A helical minibinder against a YCII-related domain-containing protein

The starting design is an 82-residue minibinder that lays two helices against a helical face of its target, a YCII-related domain-containing protein.

Target sequence: MTQYLMSVLNDADTRATEAEAAAIDVFNAKMRADGHWVFAGGLAAPGSATVVDARDGQPVFTDGPYLESKEHIVGFWIVEAAHLDEALRLAAAGSKACNRRVELRPFLGA

Starting design: DDLEELEEAIEEAFDNFYEAMELAISNILDDAEAEEEEEGEELTEEEAEERRERVVEVLVIAINIVFDYFMNRLLEILEEFQ

The two are predicted to dock like this:
């Protein structure tokens, strides 16, 4: 089993509709039942982000997201799948459930 | 007036319910079709029955989830009307 990050992009307004919320819960329940579930969560708006850089010893805190852009992630799933084709199918189902684009990226060394 | 607002809120709740149910069911069925194409091989009769059973199980879960959203919304509407 390989782990994948499914990052949800902000293609719609900031909040899921009631229909989308229900469909996401259904998708999550199916992921658990099928043994693909690792973790998932929604993220606060980019204005809540803080960039922390302590590479030079003194921490520097910068408010806002790393990249100022209209595109950002609003949530994610971490899933397990036997192979890429299965992970792509899961990402497609997740994309339909949340009505947003989903970026699928495998974890290193998983 | 107030009754008209109540009626409109209830109608919207029903509209959301139909949309949520349609979205959830279509997603489950689309995913099942995609899974079948992923395998690429013809299923035995036993394998086909097992897959049907899993699809039905997930559909039941989906119906319960969507219905819970709907009932909670109706209760909220009635609480606000009081």
């Amino acid at each position: 089993m390989t782990q994948y990050l499914m990052s949800v992009l902000n293609d719609a307004d900031t909040r899921a509709t009631e229909a989308e919320a229900a469909a996401i819960d259904v998708f999550n329940a199916k992921m658990r039942a099928d043994g693909h579930w690792v973790f998932a969560g929604g993220l606060a708006a980019p204005g809540s982000a803080t960039v922390v850089d302590a590479r030079d010893g003194q921490p520097v805190f910068t408010d806002g997201p790393y990249l100022e852009s209209k595109e950002h992630i609003v949530g994610f799933w971490i899933v397990e799948a036997a192979h890429l084709d299965e992970a792509l199918r899961l990402a497609a189902a997740g994309s339909k459930a949340c009505n947003r684009r989903v970026e699928l990226r495998p974890f290193l060394g998983a | 007036d107030d009754l008209e607002e109540l009626e409109e809120a209830i109608e919207e709740a029903f509209d959301n319910f139909y949309e949520a149910m349609e979205l959830a069911i279509s997603n489950i069925l689309d995913d099942a079709e995609a899974e079948e194409e992923e395998e690429g091989e013809e299923l035995t009769e036993e394998e086909a029955e097992e897959r049907r059973e899993r699809v039905v199980e997930v559909l039941v879960i989906a119906i319960n989830i969507v219905f819970d959203y709907f009932m909670n919304r109706l209760l909220e509407i009635l609480e606000e009307f009081q």

The binder's first helix runs from target Glu18 and Ala19, past Ala23 and Val26, to Lys30, Arg89 and Lys96, which it meets with acidic side chains. The second helix adds Ala62 and Ile65 against target Val26, and Tyr69 hydrogen-bonds to target Asp25. All structures and binding effects here are computed, not measured. Every substitution is in the binder and is judged against the baseline, the best design so far.

1. Ala24Ser is predicted to improve binding greatly and becomes the baseline. Both side chains rest against target Val26. Serine adds a hydroxyl with little extra bulk, but no new hydrogen bond to the target appears, so the contacts leave the gain unexplained.

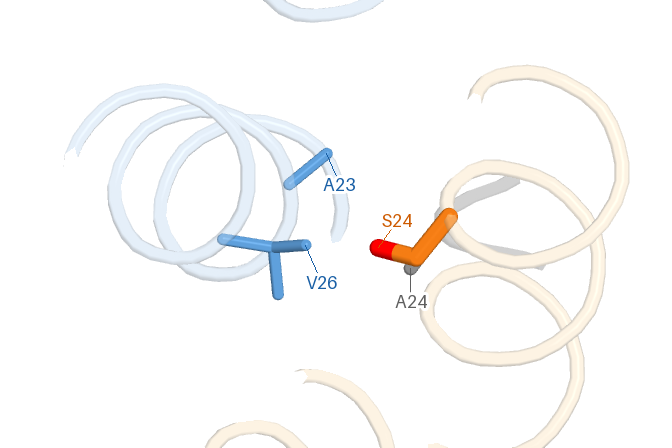
Ala24Ser beside target Ala23 and Val26, with the old side chain gray, the new one orange and target residues blue. These views use one predicted model apiece and draw its polar contacts as dashes; a bond that most other predictions lack is treated as absent in the text.

2. Leu23Ile, Ser26Asp and Arg73Lys together come out ahead in the prediction and are carried forward. Ile23 keeps target Ala23 and also reaches Lys96, Lys73 preserves the salt bridge to target Glu18, and position 26 has no steady partner in either model. Binder Asp31 leaves target Arg89 and settles against Lys30. No single substitution can take the credit.

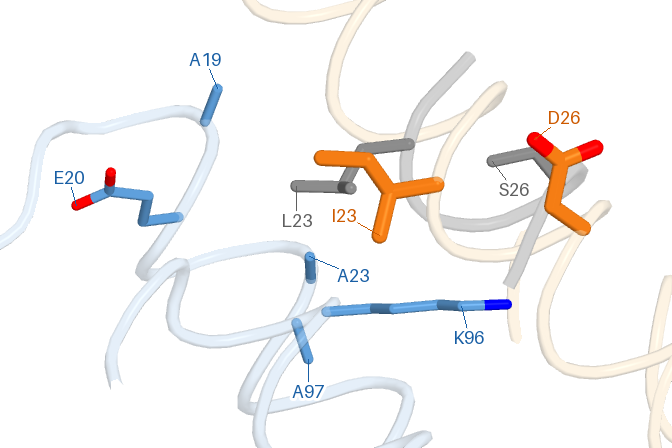
Leu23Ile and Ser26Asp with target Ala19, Glu20, Ala23, Lys96 and Ala97.

3. With Glu19Met, Ala20Val and Ser24Asn, the design is predicted to bind much worse and cannot be placed reliably. The original residues lie against target Ala19 and Val26. Enlarging both small side chains, at 20 and 24, may hold the helix off that surface.

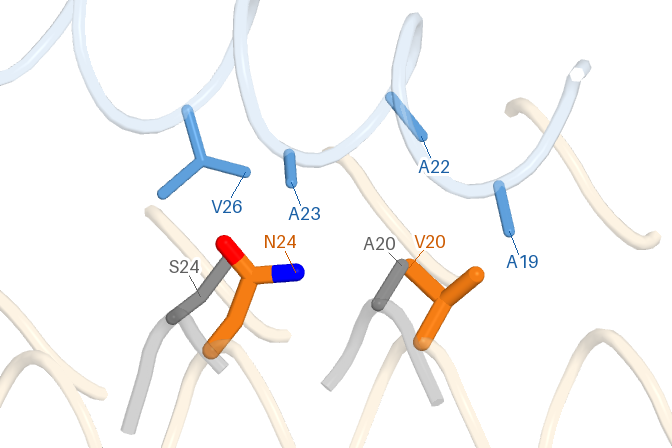
Ser24Asn and Ala20Val with target Ala19, Ala22, Ala23 and Val26.

4. Asn16His with Ala20Leu is expected to reduce affinity sharply, and no dependable complex emerges. Both positions touch target Ala19 in the baseline, where an imidazole and a leucine may be too much to accommodate.

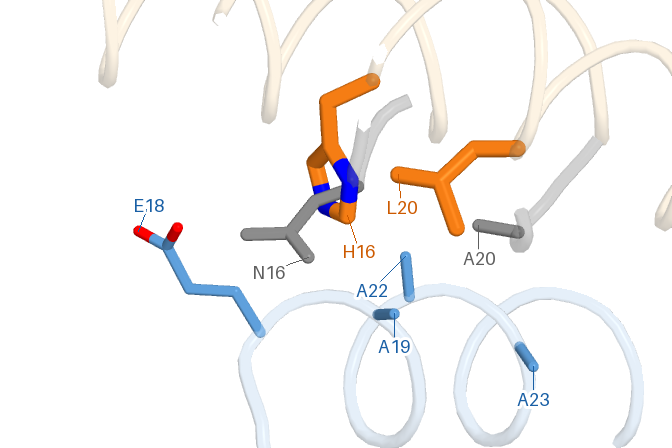
Ala20Leu and Asn16His with target Glu18, Ala19, Ala22 and Ala23.

5. Asn16Phe and Ile65His come out far behind in the prediction. Phe16 spreads from target Ala19 onto Glu18 and Ala22, but His65 gives up Asp25 and Val26 for Ala29. Losing the hydrophobic contact with Val26 plausibly outweighs anything the phenyl ring adds, though the two effects are not separated.

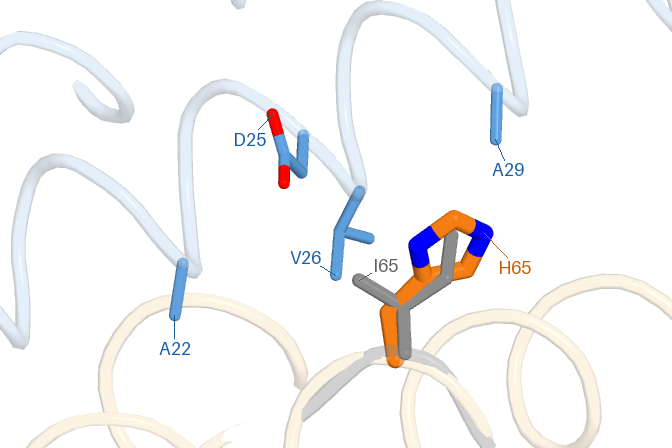
Ile65His with target Ala22, Asp25, Val26 and Ala29.

6. Ser24Ala with Asp31Glu is predicted to be strongly deleterious, leaving the binding mode uncertain. The first substitution undoes the gain of round 1. The second lengthens a side chain that pairs with target Lys30 near the like-charged Asp34, where placement of the carboxylate may matter.

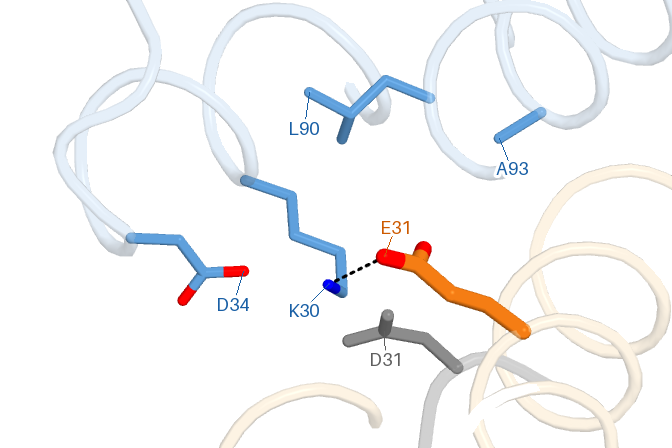
Asp31Glu with target Lys30, Asp34, Leu90 and Ala93.

7. Asn16Asp, Arg54Ser and Tyr69Pro are predicted to impair binding severely, with no trustworthy placement. Arg54 has no steady partner, while Asp16 would bring a negative charge near target Glu18. Proline is the likeliest culprit: it disrupts helices and removes a ring that covers target Ala21 and Ala22 and hydrogen-bonds to Asp25.

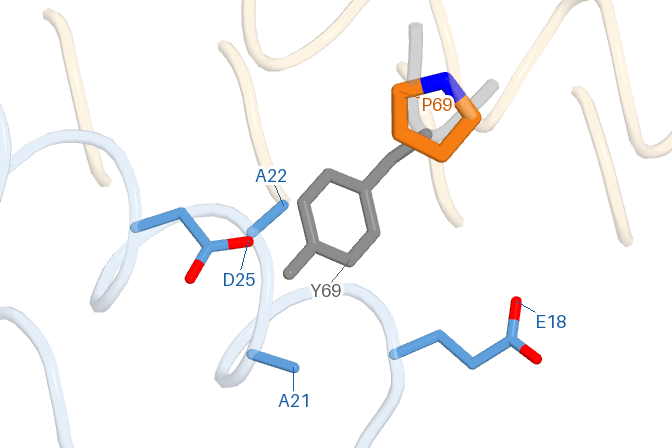
Tyr69Pro with target Glu18, Ala21, Ala22 and Asp25.

8. Arg51Leu and Val58Asp are expected to enhance affinity, and both join the baseline. Position 51 has no steady contact before or after. Val58 merely touches target Lys30, whereas Asp58 adds a salt bridge to it, despite the nearby target Asp34. That pairing is a plausible source of the gain, although it is not tested alone.

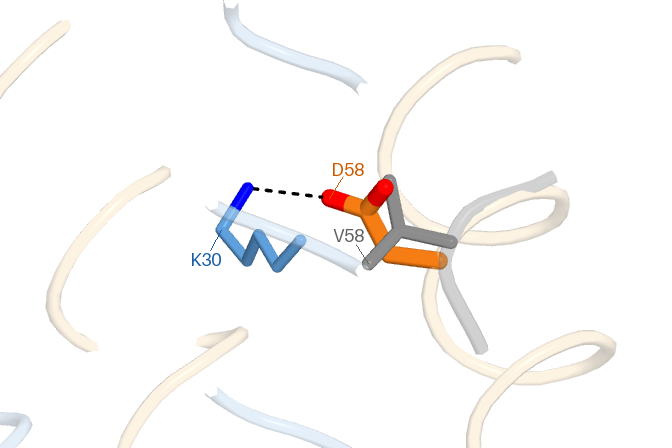
Val58Asp beside target Lys30.

9. The combination of Ser24Ile, Glu38Pro and Tyr69Phe is predicted to bind far worse, and its position on the target is unresolved. It puts a branched side chain against target Val26, trades the salt bridge to Arg89 for a helix-breaking proline, and removes the hydroxyl that bonds to Asp25. Any of these could contribute.

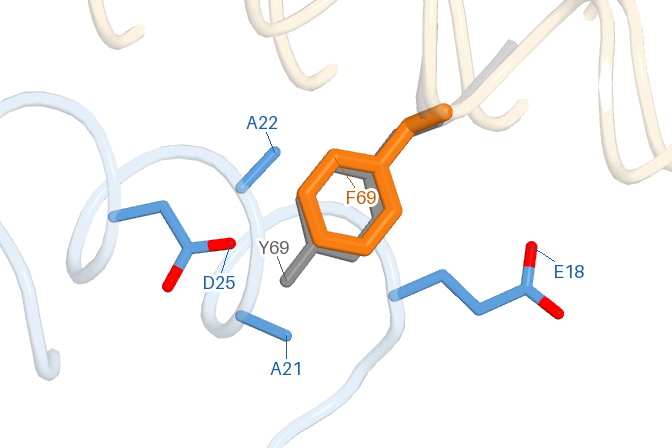
Tyr69Phe with target Glu18, Ala21, Ala22 and Asp25.

10. Asn27Val is predicted to impair binding. Valine keeps target Ala93 and Lys96 and adds Ala97, but cannot reproduce the asparagine's hydrogen bond to the Ala93 backbone. A salt bridge that the baseline now shows between binder Asp26 and target Lys96 also goes. The extra nonpolar contact apparently does not repay these losses.

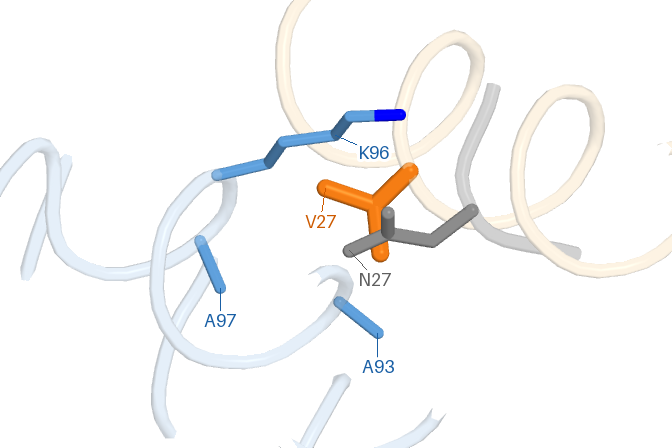
Asn27Val with target Ala93, Lys96 and Ala97.

11. Asp31Thr, Ala62Glu and Tyr69Phe fall far behind in the prediction and yield no credible complex. Together they remove a salt bridge to target Lys30 and the hydrogen bond to Asp25, and put a long, charged side chain where alanine meets the hydrophobic Val26. Their shares of the loss cannot be told apart.

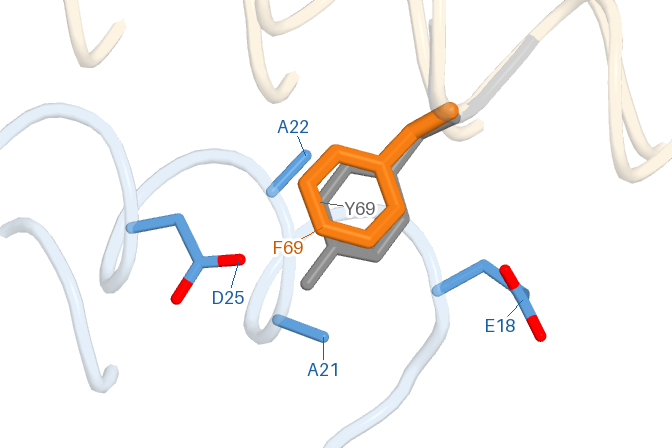
Tyr69Phe, with the variant laid onto the earlier design's pose, near target Glu18, Ala21, Ala22 and Asp25.

12. Ala20Leu alone is expected to reduce affinity drastically, and the binder no longer docks convincingly. Alanine sits directly against target Ala19, probably with no room for more. Such crowding would also fit rounds 3 and 4.

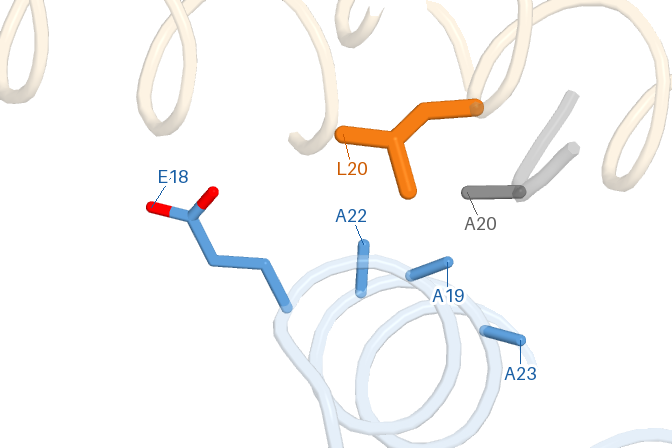
Ala20Leu with target Glu18, Ala19, Ala22 and Ala23.

13. Ile65Leu is predicted to be strongly deleterious. Leucine keeps target Val26 but loses Asp25, while binder Asn16 gains a hydrogen bond to target Glu18. Since the two side chains are isomers, shape seems to matter here beyond hydrophobicity, though the contacts hardly explain so large a drop.

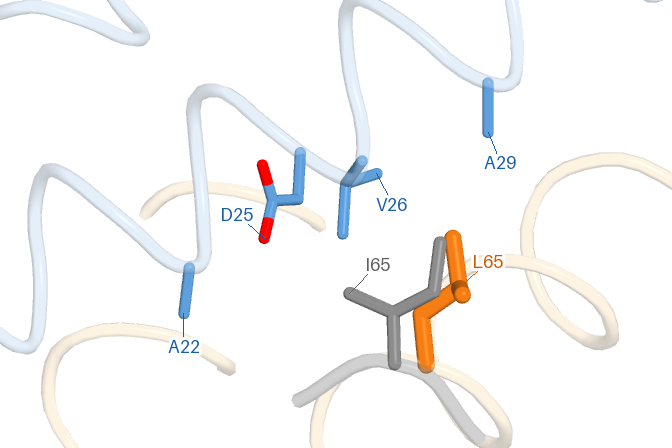
Ile65Leu with target Ala22, Asp25, Val26 and Ala29.

14. With Asp30Trp, Ala34Ser and Glu38Asp, the design is predicted to bind worse. Ser34 and Asp38 keep their predecessors' contacts with target Arg89. Trp30 covers target Arg89, Ala92, Ala93 and Lys96, but Lys96 loses its salt bridges to both binder Asp30 and Asp26. A new bridge from binder Asp31 to Arg89 and the broader coverage seem not to compensate.

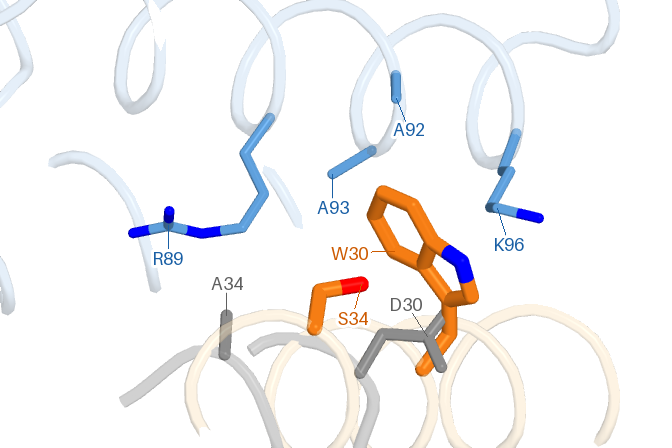
Asp30Trp and Ala34Ser with target Arg89, Ala92, Ala93 and Lys96.

15. Ala20Gly, Ser24Ala and Lys73Glu come out behind in the prediction. Gly20 only grazes target Ala19 and Ala23, and Ala24 still meets Val26 but reverses round 1. Lys73, by now only brushing target Glu18, gives way to a like charge. Looser packing, the missing hydroxyl and repulsion could each play a part.

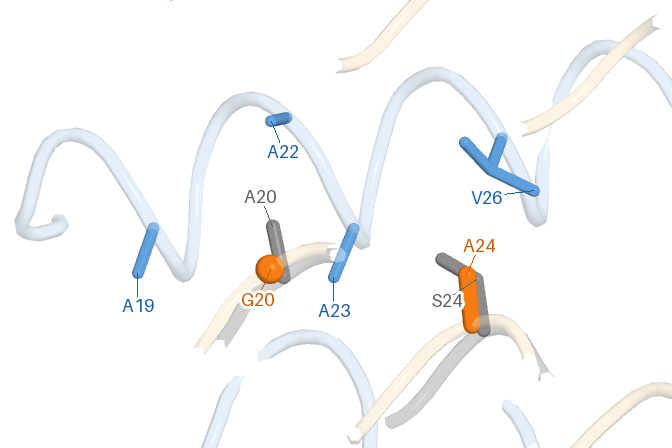
Ala20Gly and Ser24Ala with target Ala19, Ala22, Ala23 and Val26.

16. Asn27Leu, Asp30Tyr and Lys73Tyr are predicted to be roughly neutral, so the baseline stays. Leu27 gives up the hydrogen bond to target Ala93 and lies against Lys96 and Ala97. Tyr30 exchanges its predecessor's salt bridge for contact with target Arg89, Ala92 and Lys96, and Tyr73 rests on Glu18. Binder Asp26 keeps its bridge to Lys96, unlike in rounds 10 and 14, which may help the new packing offset the polar losses.

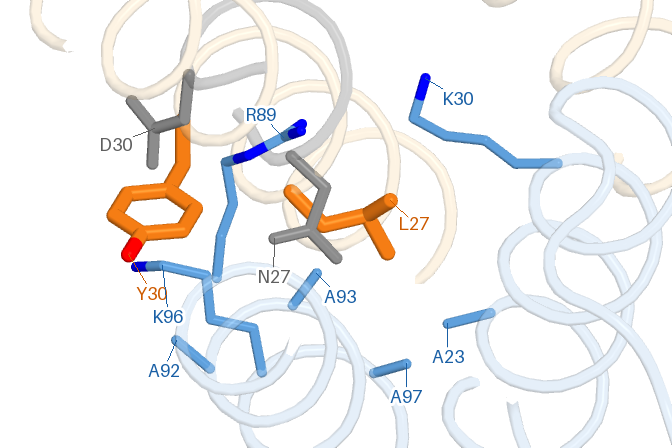
Asn27Leu and Asp30Tyr with target Ala23, Lys30, Arg89, Ala92, Ala93, Lys96 and Ala97.

17. Ser24Phe with Asp58Leu is predicted to impair binding heavily, and no reliable arrangement is found. Leucine forfeits the salt bridge to target Lys30. Because earlier baselines dock with a nonpolar valine at 58, the bulky ring facing target Val26 is the stronger suspect.

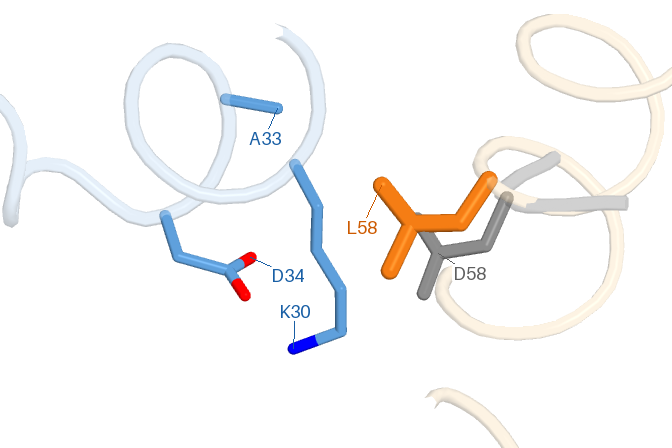
Asp58Leu with target Lys30, Ala33 and Asp34.

The best design overall comes from round 8 and carries Leu23Ile, Ala24Ser, Ser26Asp, Arg51Leu, Val58Asp and Arg73Lys. It is predicted to bind far better than the starting design, with a confidently modelled interface.

Final design: DDLEELEEAIEEAFDNFYEAMEISIDNILDDAEAEEEEEGEELTEEEAEELRERVVEDLVIAINIVFDYFMNKLLEILEEFQ

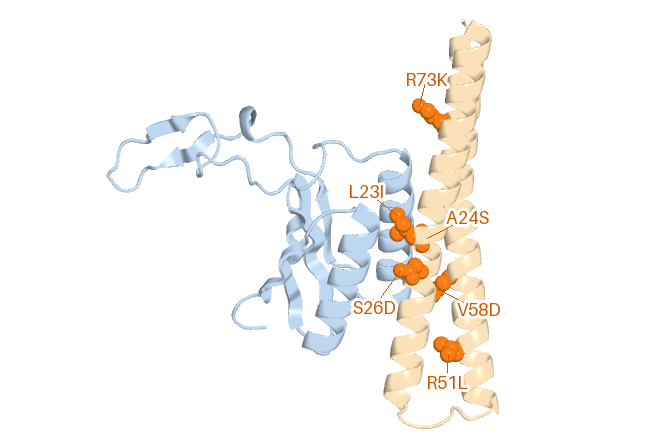
The final complex, with the target pale blue, the binder pale orange and side chains that differ from the start as orange spheres.

The predictions favor a close fit over the target's alanine-rich helix and Val26. On the binder, that means alanine at 20, serine at 24 and isoleucine at 65, each supported by a single substitution. Ile23, Ala62 and Tyr69 complete this surface, the tyrosine bonding to target Asp25, though their evidence comes only from combined changes.

Around this core, the predictions favor polar and acidic partners: binder Asn27 for the backbone of target Ala93, Asp26 and Asp30 for Lys96, Asp31 and Asp58 for Lys30, and Glu38 for Arg89. Larger residues at 27 and 30 can break even in combination, but bring no predicted gain. The things to avoid are bulk at 20 or 24, a reshaped side chain at 65 and, more tentatively, proline in either helix or acidic residues facing target Val26 or Glu18.